# Side-chain swaps in a nanobody modelled against acylphosphatase

The starting design is a nanobody (VHH) that lays CDR2 along a β-strand of its target, acylphosphatase, while CDR3 reaches across to a neighbouring helix. All structures and binding outcomes described here come from computation, not experiment.

Target sequence: MQLYVLITGRVQGVGFRNFTQLNAKQLGINGYAKNLPNGKVEVVAEGDKSQLDALIALLKEGPRYARVDALEIDERPFTGDYETFGVRY

Starting nanobody: EVQLQASGGGLVQAGGSLRLSCAASGRTFSTYATAWFRQAPGKEREFVTAILGNTIIMSYTDSVKGRFTISRDNAKNTVYLEMNSLKPEDTAVYYCATTRDNGFLSIREPGEVDYWGQGTQVTVSS

Predicted complex (target, then binder):
């Protein structure tokens, strides 16, 4: 399955994308994390349901200096378009 | 054990608004995912949206996106569904549901629900 996650809070400039990449790779999740112009972070994640639930819990926590105010989660069809987890700008 | 009480349904004209409440007793409500489902006459029960804590929201089903808002008051152990711009197609019995499963994604499936509330009828007249 694929998730689209929109993350609201103090989430840019705090290492959020690198935190997400490290944890996603450890979980075997492919996709990307990207800063959006509106100050939010966008995460696309493909994996198994249990892997993705674990990633959601980590994103809720965020890295040390982040403040995560909300996660909005949308389920999408699996694409197979990702071979790793990248950081995007 | 969790007991769920849904309330706030009623008859409303198209374009109107209602706020549904799902009050929980027993275990702490904030550690479990809570979902709203609805069942229109002659149809299967369908997922509408879900919340975990008060910050993690599963995207709304397309037919209600932009019109419905889920929220949680942890102090009252209550989840709300604010329904605006109601349409006759929103007519259904609305159920709140929760699961002991630690996975938020599981609550979308009716078969994964551990506890169902009694439904509350919402009727939208044209």

Numbering runs sequentially along each chain, without an antibody scheme. Binder T55, I57 and S59 form backbone hydrogen bonds with target L71 and I73. In CDR3, L105 rests among target L3, K49, D53 and I56, and R108 forms a salt bridge with target E75. Each design is built on, and compared with, the best so far, called the working design. Swaps always refer to the binder.

## I57L/S59N/G103E/S106E

Binder I57 and S59 pair with the target strand, G103 grazes target D53, and S106 hydrogen-bonds to target K49. The design ranks far worse, has no reliable pose and is dropped. Two new glutamates near acidic target D53 and E75 may be unfavorable, although the strand swaps could also be responsible.

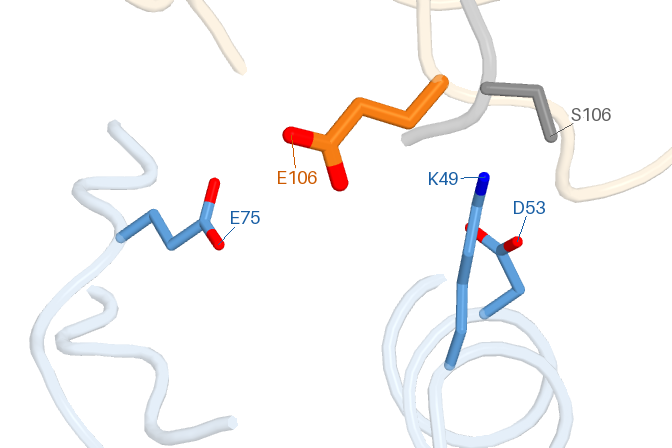
S106E overlaid on the earlier pose near target K49, D53 and E75, with the old side chain gray, the new one orange and target residues blue. Throughout, dashed lines are the polar contacts of just the one model drawn; the discussion ignores those that don't recur across predictions.

## I56P/I57V/F104Y

Binder I56 lies against target K60 and L71, I57 pairs with the strand, and F104 contacts target I73. This combination comes out far behind in the prediction and is set aside. The model cannot place it with confidence. Proline and valine may disturb the strand pairing in this setting, but neither is tested alone.

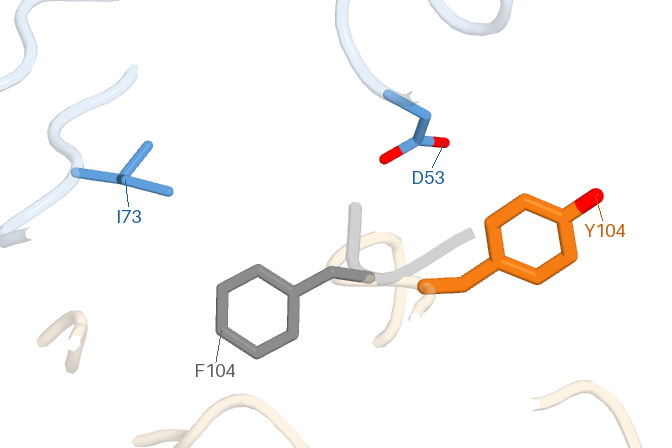
F104Y superimposed on the earlier pose, with target D53 and I73.

## T55S/I57N/S106D/R108P

Binder T55 touches target D69 and, like I57, bonds to the strand backbone, while S106 and R108 engage target K49 and E75. The swaps are predicted to impair binding severely and are discarded. No dependable pose emerges. Asparagine favors strands less than isoleucine does, and proline cannot form a salt bridge, so several losses may add up.

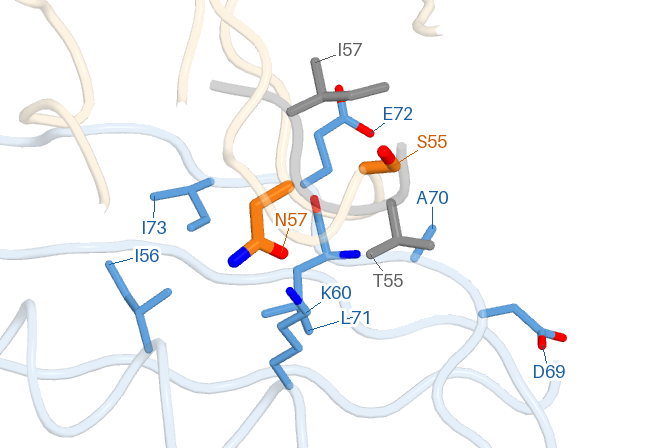
I57N and T55S overlaid on the earlier pose, along target D69 to I73.

## I56Y/L105R/S106D

Binder I56 contacts target K60 and L71, L105 sits between target L3 and the helix, and S106 bonds to target K49. The design scores far below the start, which remains the working design. Its placement is uncertain, but arginine plausibly brings too much length and charge to a partly hydrophobic site.

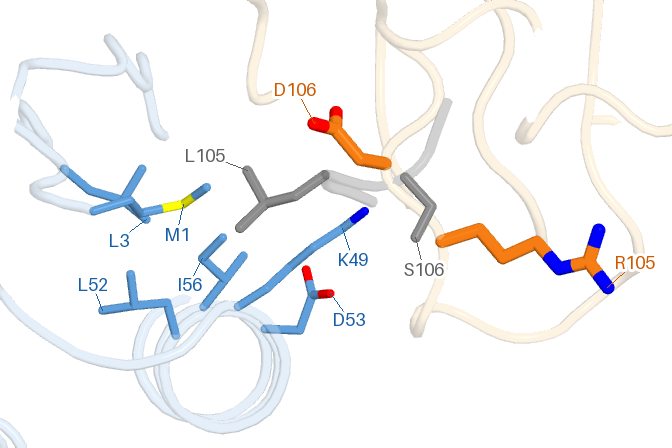
L105R and S106D on the earlier pose, near target L3, K49, D53 and I56.

## T55P/I56P/F104Y

Binder T55 touches target D69 and bonds to L71, binder I56 meets target K60 and L71, and F104 leans on target I73. The design ranks better and becomes the working design.

The strand pairing shifts by one residue. P56 now bonds to the backbone of target L71 and touches A70, binder M58 pairs with target L71 and I73, and binder I57 turns to side-chain packing. P55 nestles against target K60, V68 and D69, and Y104 adds contact with target I56. Binder L105 trades target L3 and I56 for M1.

The adjacent prolines may stiffen the loop in this new register. Since I56P and F104Y also appear in a much poorer design with T55 and V57, their value seems to depend on their neighbours.

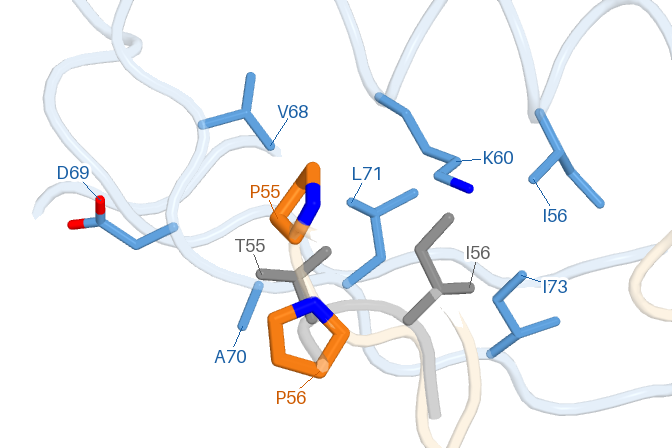
T55P and I56P beside target K60, V68, D69, A70 and L71.

## I57V/M58I/E109S

Binder I57 rests on target K60, L71 and I73, M58 pairs with the strand, and E109 has no lasting contact. The design comes out ahead in the prediction, and all three swaps are kept.

V57 retains those contacts and adds target I56, while I58 preserves the backbone bonds. Binder S59 gains target I73, and Y104 leaves it to pack against and hydrogen-bond with target K60. Valine and isoleucine are β-branched and favor extended backbone, which may suit the shifted pairing. S109 stays off the target.

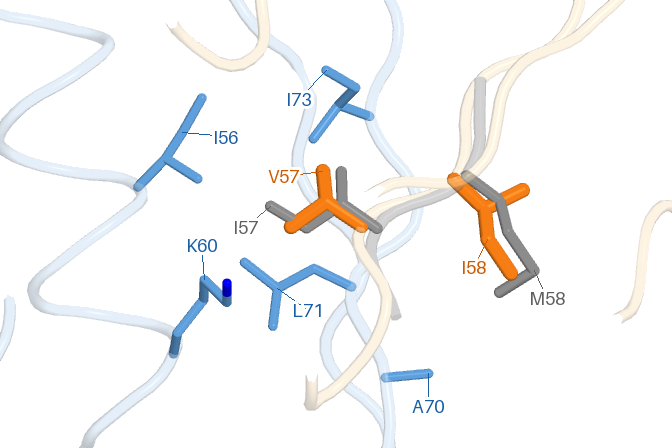
I57V and M58I with target I56, K60, L71 and I73.

## P56F/V57T/L105I

Binder P56 meets target A70 and L71, V57 sits between strand and helix, and L105 now touches target L3, K49, I56 and E75. The set is predicted to destabilize the complex greatly and is not kept. With no trustworthy pose, possible causes include a looser loop, a hydroxyl in valine's hydrophobic site and altered branching at 105.

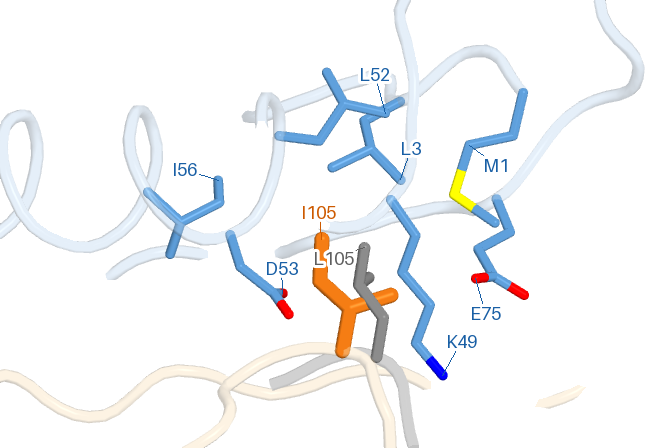
L105I among target L3, K49, L52, D53, I56 and E75.

## V57I/I58K/L105F

Binder V57 and L105 both contact target I56, and I58 bonds to the backbone of target L71 and I73. The design ranks far worse and is dropped.

K58 keeps the backbone bonds, but the pose shifts. Neither I57 nor F105 reaches target I56, and the phenylalanine instead touches target M1, K49 and D53. Binder S59 loses target I73, Y60 loses target E72, and Y104 loses its bond to target K60. The larger side chains may be pushing the binder out of its seat.

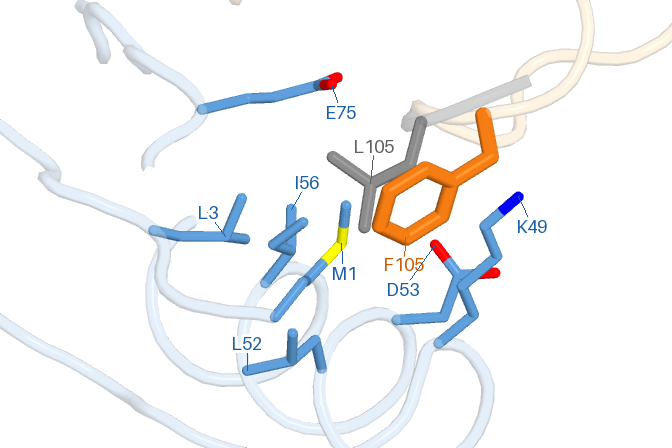
L105F with target M1, L3, K49, D53 and I56.

## N54Y/P55S/L105Q/R108S

Binder N54 only brushes target K60, P55 lies against target K60, V68 and D69, L105 contacts the helix, and R108 pairs with target E75. The result scores far below the working design and is rejected. The model finds no settled arrangement, perhaps because polar side chains replace two nonpolar packing residues at once.

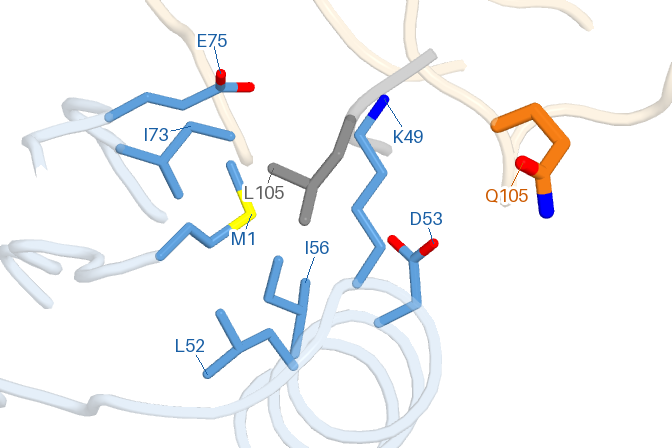
L105Q overlaid on the earlier pose, near target K49, L52, D53 and I56.

## P55M/Y104K/L105H

Binder P55 caps target V68, Y104 spans target I56, A57 and K60, and L105 lies beside target K49 and I56. These swaps are predicted to impair binding sharply and go no further. No convincing pose remains. Lysine at 104 would face the like charge of target K60, and histidine is a polar substitute for leucine.

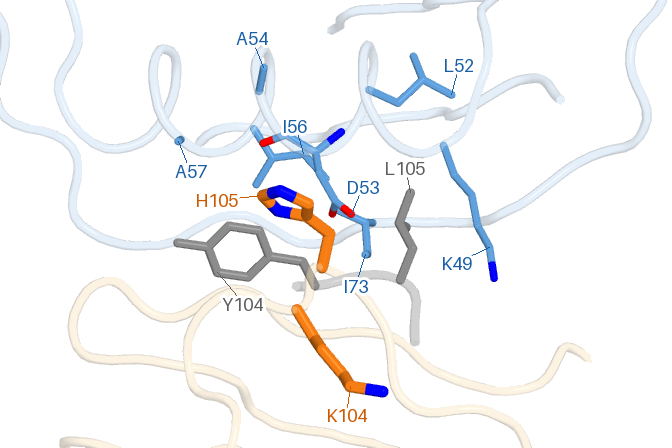
L105H and Y104K on the earlier pose, along target K49 to A57.

## G103N/Y104F/R108Y

Binder G103 skims target D53, Y104 hydrogen-bonds to target K60, and R108 bridges to target E75. The design falls far behind in the prediction, so the working design stands. Its pose is unresolved. Phenylalanine lacks the hydroxyl available to target K60, and asparagine may restrict a turn that glycine permits.

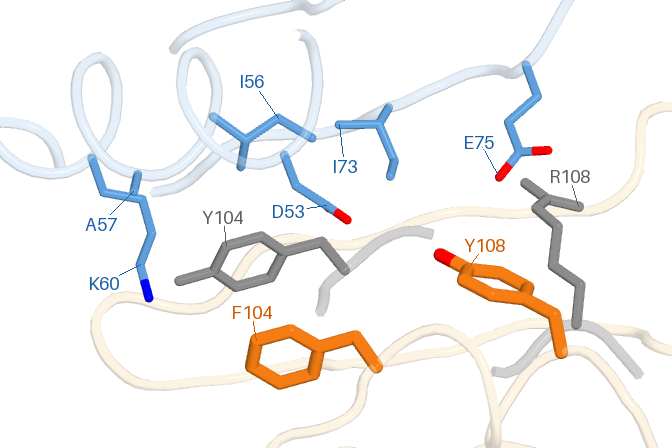
Y104F and R108Y superimposed on the earlier pose, with target I56, K60 and E75.

## P55V/L105K/R108N

Binder P55 contacts target K60, V68 and D69, L105 touches target L3, K49, I56 and E75, and R108 pairs with that glutamate. The variant ranks far worse and is abandoned. It has no reliable placement. Lysine would bring positive charge next to target K49, while valine gives up proline's backbone constraint.

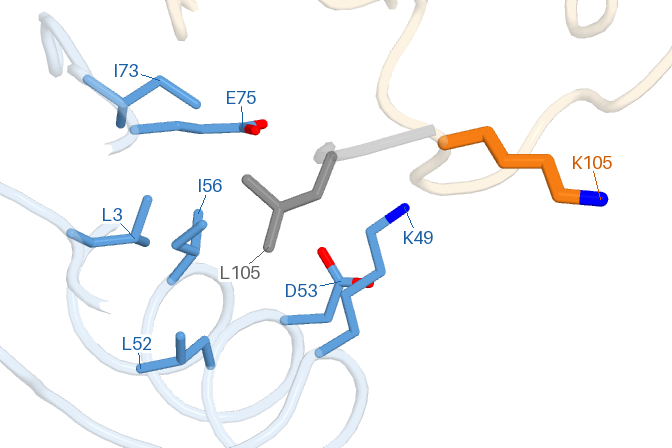
L105K overlaid on the earlier pose, among target L3, K49, D53 and I56.

## F29L/L52Q/S106G

None of binder F29, L52 and S106 holds a steady target contact in the working design. The variant scores above it and takes its place.

L29 and Q52 stay clear of the target, and G106 just grazes target K49. Binder K65 stops packing against target D74, as does R108 against E75. The contacts do not explain the gain, though glycine might ease the turn after L105.

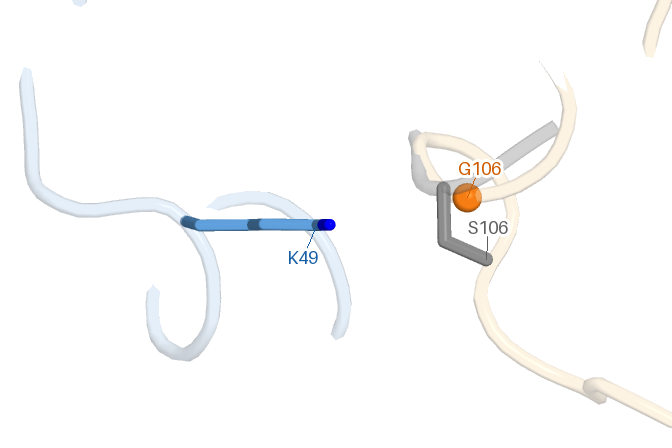
S106G next to target K49.

## P55T/N102S/G111E

Binder P55 sits against target K60, V68 and D69, whereas N102 and G111 make no persistent contact. The design comes out far behind in the prediction and is not retained.

T55 still touches target K60 and V68 and gains a backbone hydrogen bond to K60, but loses D69. Binder L105 also loses target I56. As the other two swaps remain off the interface, loss of proline's rigidity is a plausible cause, though unproven.

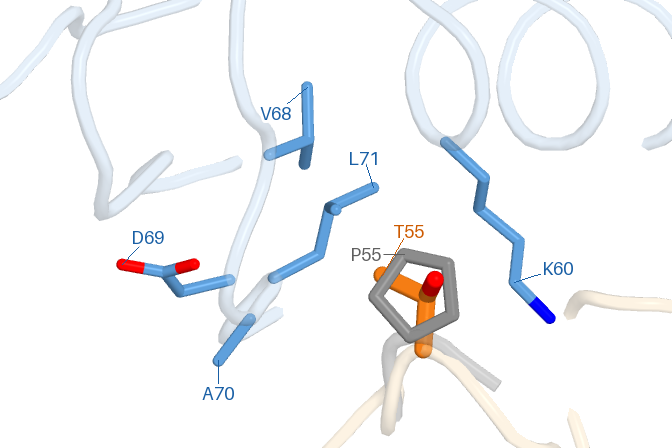
P55T with target K60, V68 and D69.

## R100T/R108K/V113Y

Binder R108 forms a salt bridge with target E75, while R100 and V113 have no steady contact. The swaps are predicted to stabilize the complex and are carried forward.

K108 pairs with target D74 instead. Binder G106 gains a backbone hydrogen bond to target E75, L105 adds target L52, and Y104 lets go of target A57. CDR3 may be settling more snugly, possibly helped by T100 and Y113, which remain off the target.

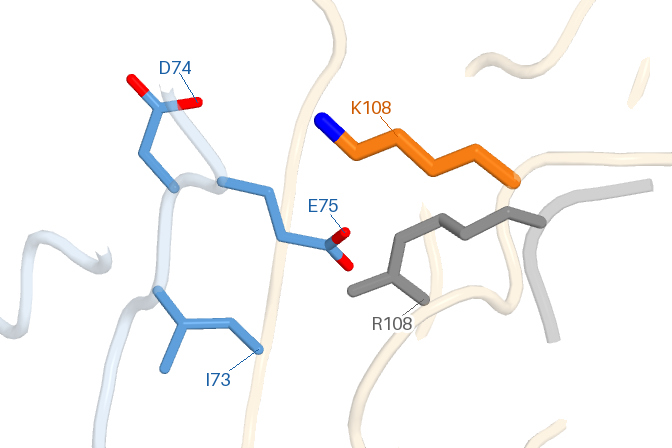
R108K beside target I73, D74 and E75.

## T31D/T99N/D101G/E112D

Binder T31, T99, D101 and E112 all lack lasting contact with the target. The design ranks better and becomes the working design.

The replacements make no steady contact either. Binder S59 loses target I73, and the salt bridge from K108 to target D74 disappears. The contacts do not account for the improvement, which may reflect loop conformation.

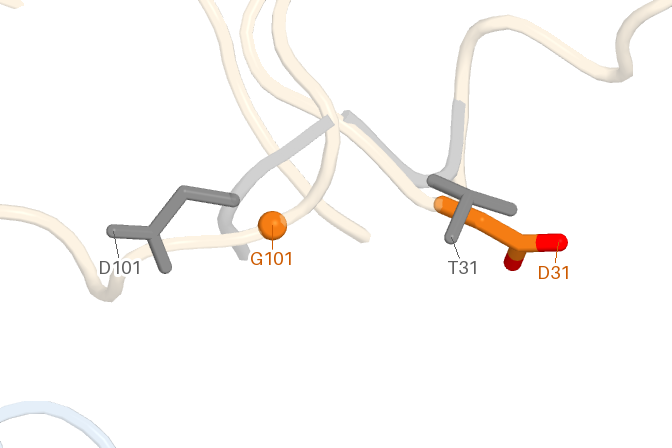
T31D and D101G, with no target residue near enough to draw.

## V57M/I58R/Y104E

Binder V57 lies among target I56, K60, L71 and I73, I58 pairs with the strand, and Y104 engages target D53, I56 and K60. The design scores far below the working design and is dropped. No credible pose is found. Glutamate might pair with target K60, but it gives up the aromatic surface and sits near target D53, while both CDR2 swaps remove β-branching.

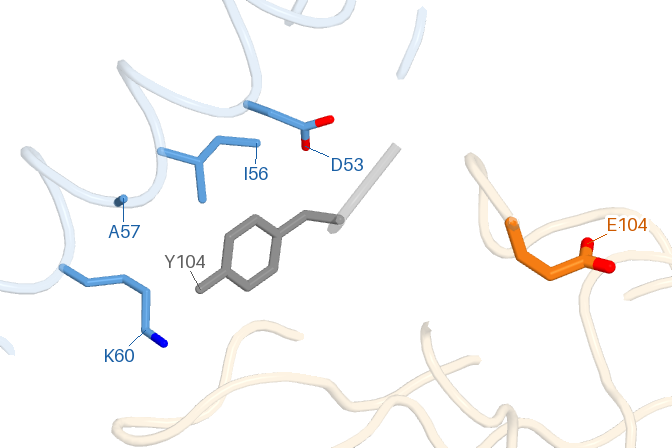
Y104E overlaid on the earlier pose, with target D53, I56, A57 and K60.

## What this target wants from a binder

The best design overall is the one completed by T31D/T99N/D101G/E112D. It ranks far better than the start and has a confidently predicted interface.

Its sequence: EVQLQASGGGLVQAGGSLRLSCAASGRTLSDYATAWFRQAPGKEREFVTAIQGNPPVISYTDSVKGRFTISRDNAKNTVYLEMNSLKPEDTAVYYCATNTGNGYLGIKSPGDYDYWGQGTQVTVSS

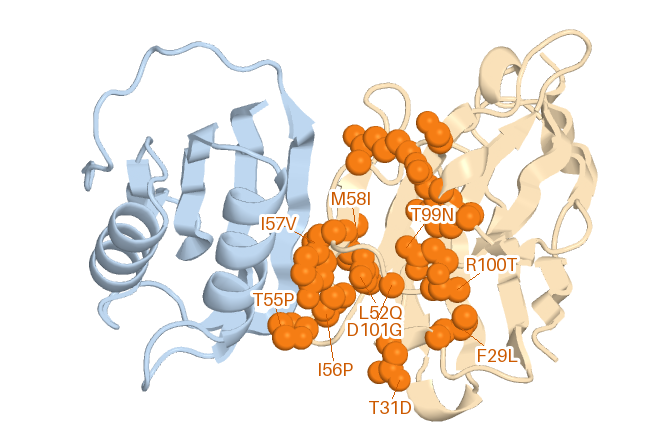
The whole final complex, with the target pale blue, the binder pale orange and side chains that differ from the start as orange spheres.

The predictions favor a CDR2 that pairs its backbone with target L71 and I73. Prolines at binder 55 and 56 cover target V68 to A70, a compact valine at 57 fits between strand and helix, and a β-branched isoleucine at 58 continues the pairing. In the framework, Y60 contacts target E72 and K65 forms a salt bridge with target D74, although binder D62 leaves a like charge close by.

On the helix, the predictions favor tyrosine at binder 104, against target I56 and K60, and leucine at 105, against target K49, L52, D53 and I56. Both bond through their backbone to target D53, and a glycine at 106 bonds to target E75. A salt bridge from binder 108 appears dispensable.

The changes to avoid are replacing either proline, putting charge at binder 58 or 104, adding an acid at 106, and exchanging L105 for a polar, larger or differently branched residue. Every design containing one of these ranks far worse, but each also carries other swaps, so the preferences are inferred from combinations.